Mutating a nanobody against a Roseiflexus anti-sigma factor

The target, a putative anti-sigma regulatory factor and serine/threonine protein kinase from Roseiflexus, or possibly one domain of it: MHTFMPDTQHIHVASGYDVVLVRQHVRQMARESGFTLPLQARMTAVVSEIARMALDHHWNADFTFRRITHRGYNEIEVLCRSDCMRRDQESVAGLLHDVQALIGDGTLVVNQHIGQLTIRFHA

The starting binder, a nanobody: QVQLQESGGGLVQAGGSLRLSCAASGNDYIIYRMGWYRQAPGKEREFVASITRGGRTYYADSVKGRFTISRDNAKNTVYLQMNSLKPEDTAVYYCAVAAIRITGDLEVLDYWGQGTQVTVSS

Computed backbone of the complex, before any changes:
Amino acid sequence: MHTFMPDTQHIHVASGYDVVLVRQHVRQMARESGFTLPLQARMTAVVSEIARMALDHHWNADFTFRRITHRGYNEIEVLCRSDCMRRDQESVAGLLHDVQALIGDGTLVVNQHIGQLTIRFHA
Amino acid sequence: QVQLQESGGGLVQAGGSLRLSCAASGNDYIIYRMGWYRQAPGKEREFVASITRGGRTYYADSVKGRFTISRDNAKNTVYLQMNSLKPEDTAVYYCAVAAIRITGDLEVLDYWGQGTQVTVSS
Repeated sequence: MHTFMPDTQHIHVASGYDVVLVRQHVRQMARESGFTLPLQARMTAVVSEIARMALDHHWNADFTFRRITHRGYNEIEVLCRSDCMRRDQESVAGLLHDVQALIGDGTLVVNQHIGQLTIRFHA
Repeated sequence: QVQLQESGGGLVQAGGSLRLSCAASGNDYIIYRMGWYRQAPGKEREFVASITRGGRTYYADSVKGRFTISRDNAKNTVYLQMNSLKPEDTAVYYCAVAAIRITGDLEVLDYWGQGTQVTVSS
């Protein structure tokens, strides 16, 4: 049986404090969702790098976090939305490459649309 | 803990060059990004440049083409070559690293240097 139970949180990133909030939130969600400690750390690094890019390049980005419970596993979805993101096309391409390297053997699905990055992790 | 030692700041005339260095030391961490931020008096700290463990570089628009970031993996040191300096580059420059602690609870941490002053006179 495939069960969906959204638990949604929104964080706007405009300062270094907001990057810390994003980092803390995704780490907590990963812990609560049963991810292993190494994967919690790597997921936190991935999301932290996206939030740092957003802050450093003035994306005025909004982050949405969703926990999705499936039969047999949990998924965390992070949506980063910014109209300014497409001006940094080279940086976004580099970011996607770097976040894949950070996650290592973990499961990471990345989708990019105009002004939006969707990152999914599942255990 | 990761400790950071910055050097290379100073006074230079407009059009001149400086090279900043930041050496990172510490046990039980993987440093996956190193970079530079700057803060002028009365202004917020702003991103200047960063480099990942894999060598990919990122720059603020205001410094592209003038500044070059690089790293020496053997020395765990990051460098910022600053050319064609302008008075608006005057700021305290901070080294920053992103690291994963690999012992105990695995945590992602940011470390900041104490800063080095760069002053560009006209």

The site is helical. The target's Ala41, Thr44 and Ala45 form a patch of small side chains, Arg23 and Arg52 supply positive charge, and Glu49, Asp56 and Asp98 supply negative charge. Both chains are numbered sequentially, without an antibody scheme.

All structures and outcomes are computed rather than measured, with each variant judged by the score a structure prediction model gives its interface. Every trial starts from the best design so far, called the template.

What does T52V+R56K do in CDR2, where Thr52 rests against the target's Asp98, and Arg56 forms a salt bridge with that aspartate while touching Gly94 and His97? The variant is far inferior by the score and cannot be reliably placed on the target. Valine lacks the hydroxyl and lysine offers fewer hydrogen bonds, so either may disturb the fit around Asp98.

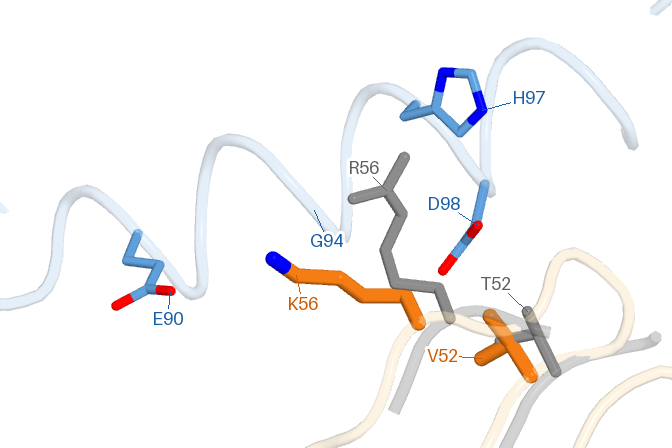
R56K and T52V beside the target's Gly94, His97 and Asp98, with old side chains gray, new ones orange and target residues blue. Each close-up shows one of several predicted models, with close polar atoms joined by dashes; the text counts only contacts that most of the models share.

How about R33S+R56P+Y58N, given that Arg33 pairs with the target's Glu49, Arg56 pairs with its Asp98, and Tyr58 meets its Met53, Ser91 and Leu95 backbone? This ranks far below the template, with no dependable pose. Removing two salt bridges is a plausible cause, though proline could also distort CDR2.

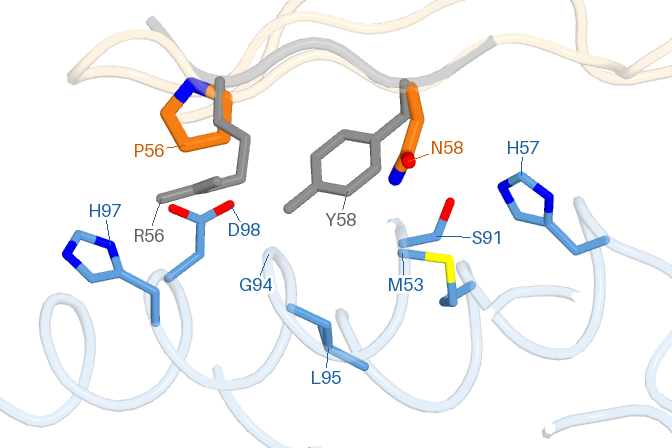
Y58N and R56P overlaid on the earlier pose, near the target's Met53, Ser91 and Asp98.

What follows from L109E, at a CDR3 leucine with no stable target contact? By the score it is far superior, and it becomes the template. Glu109 has no stable partner either, although neighboring Val108 gains contact with the target's Ala41. The contacts hardly explain so large a gain; perhaps glutamate settles the loop or suits the target's arginines from a distance.

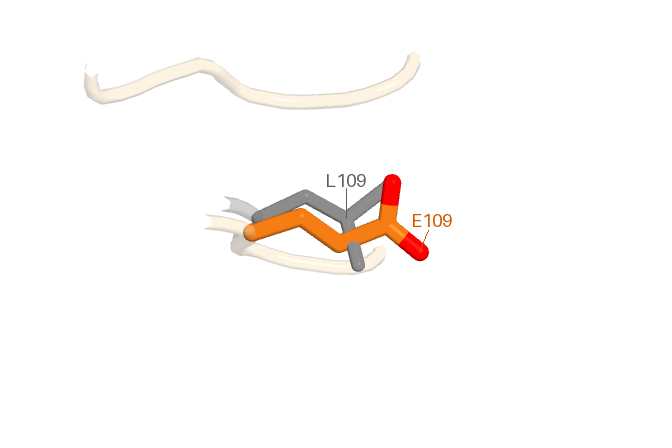
L109E, with no target residue close enough to draw.

Val108 now lies against the target's Arg23, Ala41, Thr44 and Ala45, with a backbone hydrogen bond to Arg23, so how does V108T fare? It proves far inferior, and its placement is uncertain. Threonine has nearly valine's shape but trades a methyl for a hydroxyl, suggesting that this patch prefers a nonpolar partner.

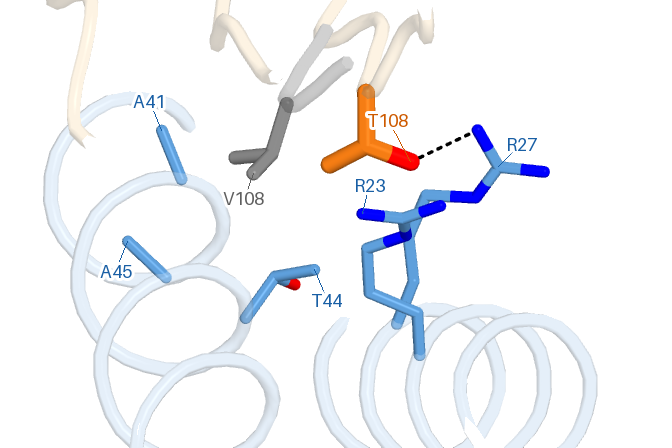
V108T among the target's Arg23, Ala41, Thr44 and Ala45.

What of R53L+A98L+L106P? Arg53 has no lasting contact, Ala98 grazes the target's Glu49, and Leu106 touches the target's Leu37, Pro38 and Ala41 while its backbone hydrogen bonds to Arg27. The combination is superior, and all three mutations carry forward. Leu98 presses against Glu49, Pro106 keeps Arg27 and Leu37, and the binder's Ile100 takes over from Tyr32 against the target's Ala45. The binder's Asp105 loses a backbone bond to Arg27. Fuller packing or a stiffer CDR3 may help, but no single mutation can be credited.

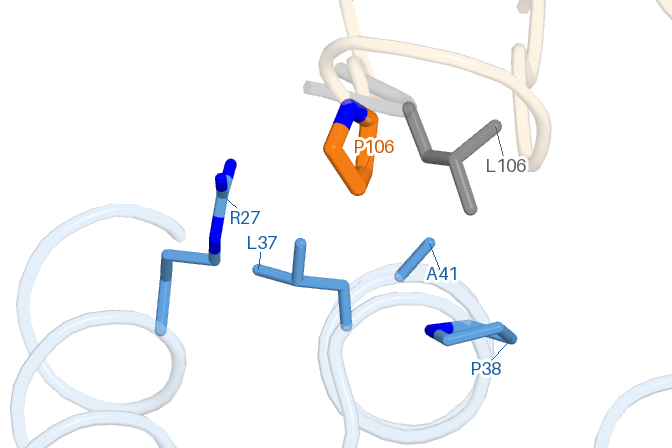
L106P beside the target's Arg27, Leu37, Pro38 and Ala41.

Where does T52S+I100P lead, when Thr52 only brushes the target's Asp98 and Ile100 sits on its Ala45? The score marks it as greatly inferior. Ser52 hydrogen bonds to Asp98, and Pro100 meets the target's Arg23, Thr44 and Ser48. That change of partners suggests a displaced CDR3, and shows that new contacts need not mean a better design.

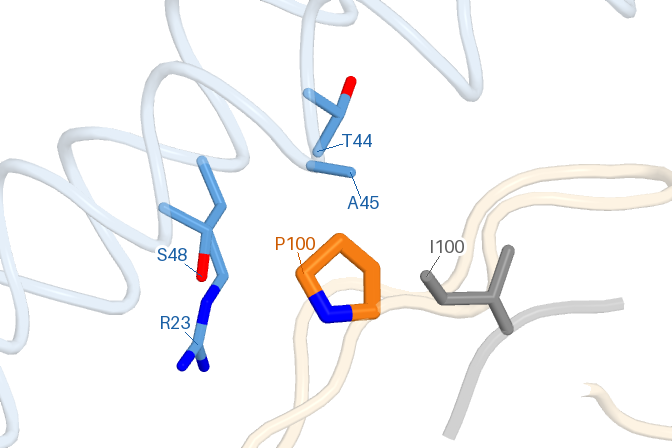
I100P near the target's Arg23, Thr44, Ala45 and Ser48, with the old binder overlaid on the new pose.

And Y32I+I102W+D110W? Tyr32 contacts the target's Glu49 and Leu102, Ile102 skims its Pro38, Ala41 and Arg42, and Asp110 forms salt bridges with its Arg23 and Arg52. The result is far inferior, without a trustworthy pose. Losing both salt bridges is a likely cost, though two bulky tryptophans or the missing tyrosine could also matter.

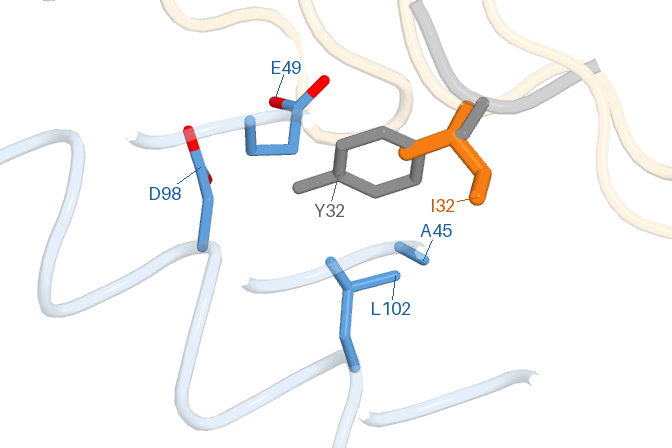
Y32I with the target's Ala45, Glu49, Asp98 and Leu102.

What happens with Y58E, replacing a tyrosine that leans on the target's Met53 and Ser91 and currently hydrogen bonds to Asp98? The two designs score about level, so the template stays. Glu58 hydrogen bonds to the target's His57 and Ser91, and the binder's Thr52 picks up Asp98. These polar contacts may compensate for the lost ring.

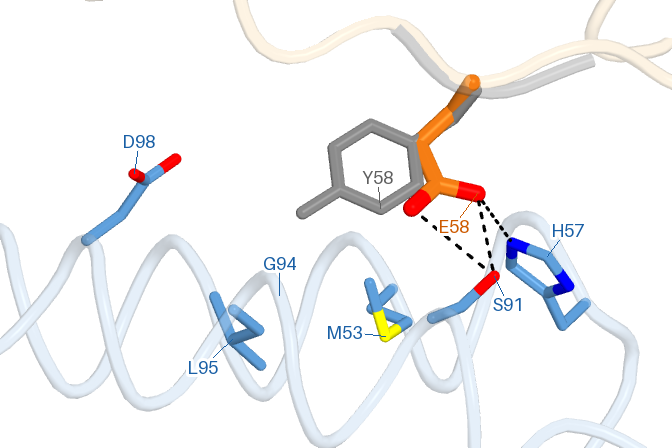
Y58E near the target's Met53, His57, Ser91 and Asp98.

The binder's Arg33 pairs with the target's Glu49 but also lies against the target's like-charged Arg52, so what does R33W bring? It is inferior by a wide margin, and the model finds no convincing placement. Any relief from repulsion is probably outweighed by putting a large ring between two charged residues.

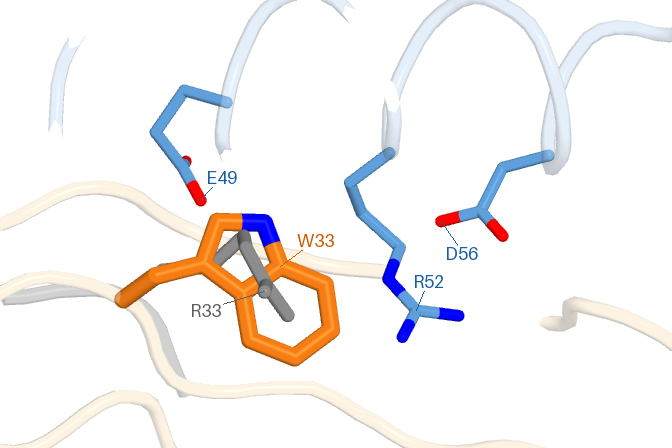
R33W overlaid on the earlier pose, beside the target's Glu49, Arg52 and Asp56.

How does V108N compare, with the valine still against the target's Arg23, Ala41, Thr44 and Ala45? It scores far lower and leaves the pose unresolved. Like threonine, asparagine presumably pays for shedding water without finding good hydrogen bond partners.

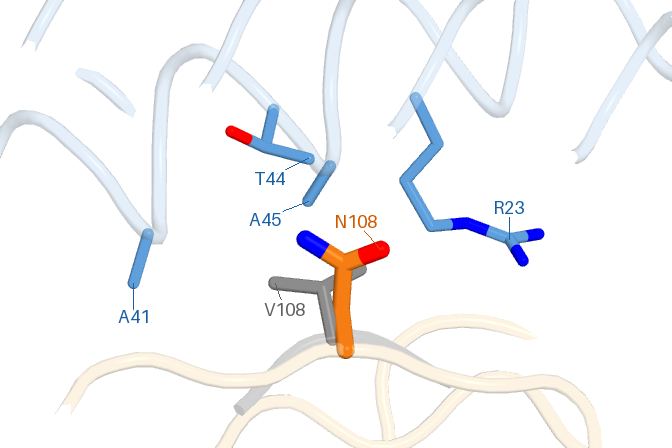
V108N among the target's Arg23, Ala41, Thr44 and Ala45.

What comes of T52R+I102L, where Thr52 lightly touches the target's Asp98 and Ile102 just reaches its Pro38, Ala41 and Arg42? This pair is superior by the score and joins the template. The binder's new Arg52 forms a salt bridge with the target's Glu49 and contacts Leu95, while the binder's Leu102 settles against the target's Arg42. Firmer contacts at either position may outweigh two losses, Arg56 with the target's His97 and Tyr58 with its Asp98.

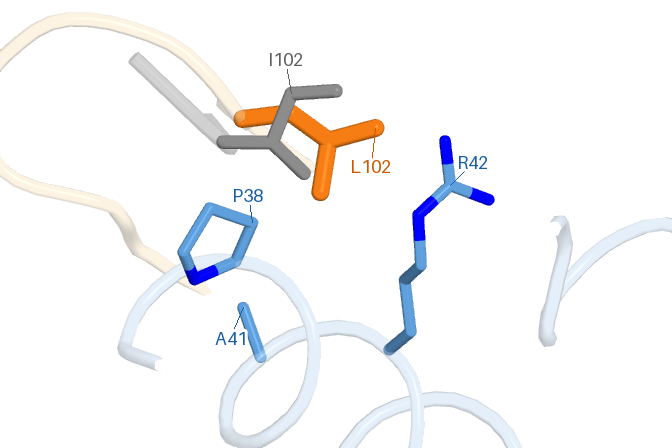
I102L beside the target's Pro38, Ala41 and Arg42.

With Ile100 on the target's Ala45 and Val108 covering Ala41, Thr44 and Ala45, what is the effect of I100S+V108Y? A far inferior design results, its position on the target unclear. Tyrosine may be too large for the patch, and serine gives up nonpolar surface, but their effects cannot be separated.

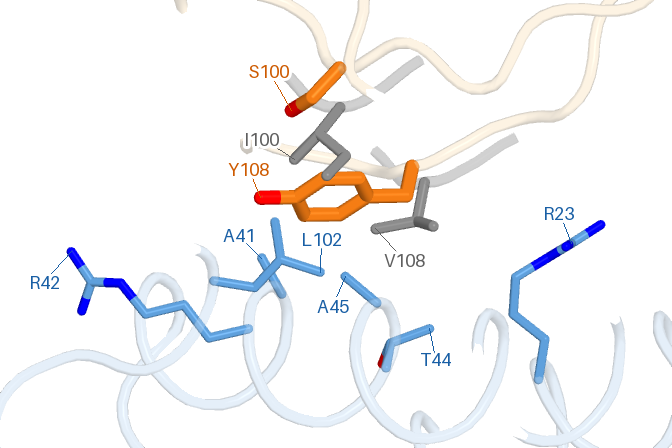
V108Y and I100S near the target's Arg23, Ala41, Thr44 and Ala45.

What about R56S+D110L, when Arg56 engages the target's Gly94 and Asp98, and Asp110 bridges the target's Arg23 and Arg52? The score falls steeply, and no reliable complex emerges. Neutral replacements cannot keep those salt bridges, which likely explains the fall without showing which mutation matters more.

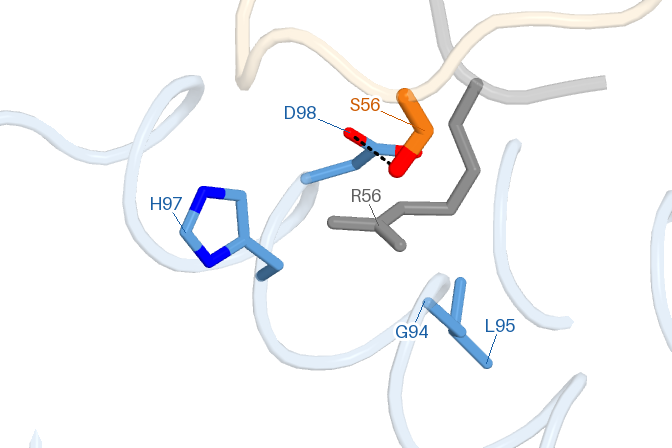
R56S beside the target's Gly94, Leu95, His97 and Demonstrated Asp98.

How does R33N turn out, at the arginine lying against the target's Glu49 and Arg52? It is roughly equal to the template and is not adopted. Asn33 hydrogen bonds to Glu49, and the binder's Arg52 leaves the target's Leu95 to press against that glutamate. Position 33 apparently can do without charge, at least once position 52 supplies it.

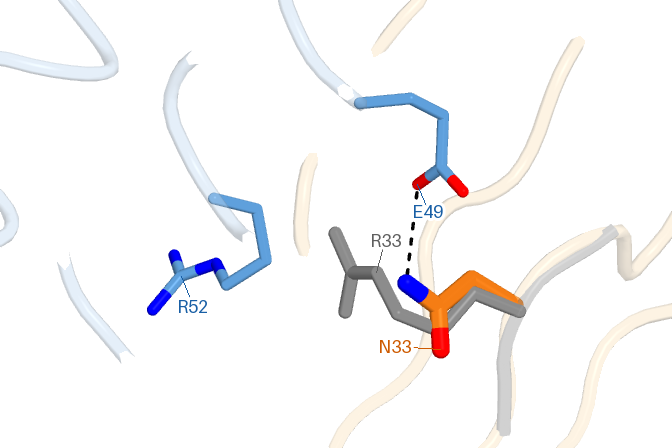
R33N with the target's Glu49 and Arg52.

And R52K, at the binder arginine that pairs with the target's Glu49 and touches Leu95? The score hardly moves, and arginine stays. Lys52 keeps the salt bridge but not the Leu95 contact, and the binder's Tyr58 loses its bond to the Leu95 backbone. Charge seems to matter more here than exact shape.

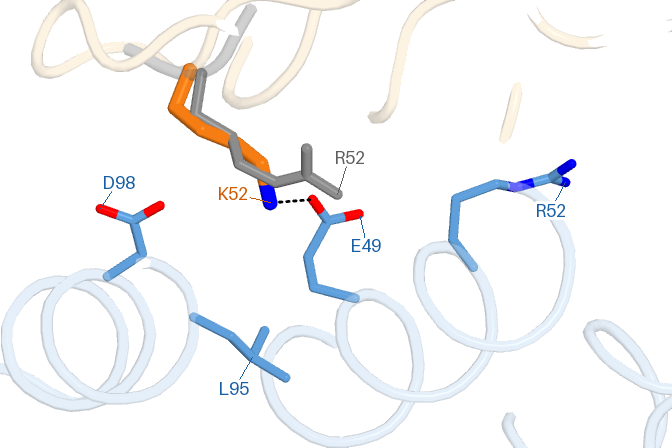
R52K near the target's Glu49, Arg52, Leu95 and Asp98.

What does Y32E+Y58E+E109Q yield? Tyr32 rests on the target's Glu49 and Leu102, Tyr58 meets its Met53, Ser91 and Leu95, and Glu109 grazes its Arg23. The variant is far inferior. Glu32 and the binder's Asp110 now sit near the like-charged Glu49, Glu58 hydrogen bonds to the target's His57, and Gln109 still grazes Arg23. Since Y58E alone makes little difference on an earlier template, repulsion at position 32 or the lost charge at 109 is the likelier cause.

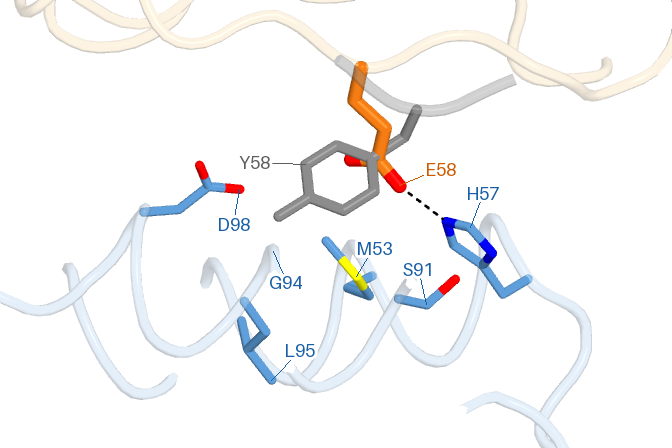
Y58E with the target's Met53, His57, Ser91 and Leu95.

The best design, far superior to the start by the score and with a confidently predicted interface, carries T52R+R53L+A98L+I102L+L106P+L109E: QVQLQESGGGLVQAGGSLRLSCAASGNDYIIYRMGWYRQAPGKEREFVASIRLGGRTYYADSVKGRFTISRDNAKNTVYLQMNSLKPEDTAVYYCAVLAIRLTGDPEVEDYWGQGTQVTVSS

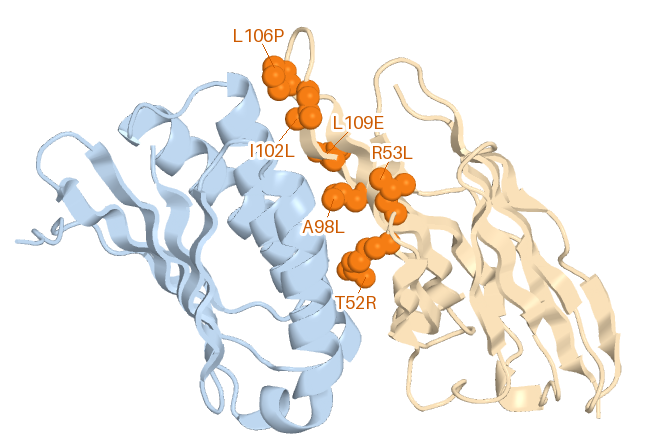
The whole final complex, with the target pale blue, the binder pale orange and side chains that differ from the start as orange spheres.

What, then, does this target want? The predictions favor a compact nonpolar side chain, valine, at binder position 108 against the target's Ala41, Thr44 and Ala45, and glutamate over leucine at 109. Around the target's Glu49 they favor arginine or lysine at binder position 52 and a hydrogen bond donor, arginine or asparagine, at 33. The binder's Leu53, Leu98, Leu102 and Pro106 belong to favored combinations, though none is tested alone.

The binder's Asp110, facing the target's Arg23 and Arg52, and its Arg56, facing Asp98, look worth keeping, as do its Tyr32 and Ile100, although that evidence also comes from combined mutations. Framework residues Tyr37 and Phe47 contact the target's Asp56 but are never varied, while position 58 can accept tyrosine or glutamate. The predictions argue against polar residues at 108 and tryptophan at 33 and, less directly, against bulk at 108, proline at 100, negative charge beside the target's Glu49, and removing the charges at binder positions 56 and 110.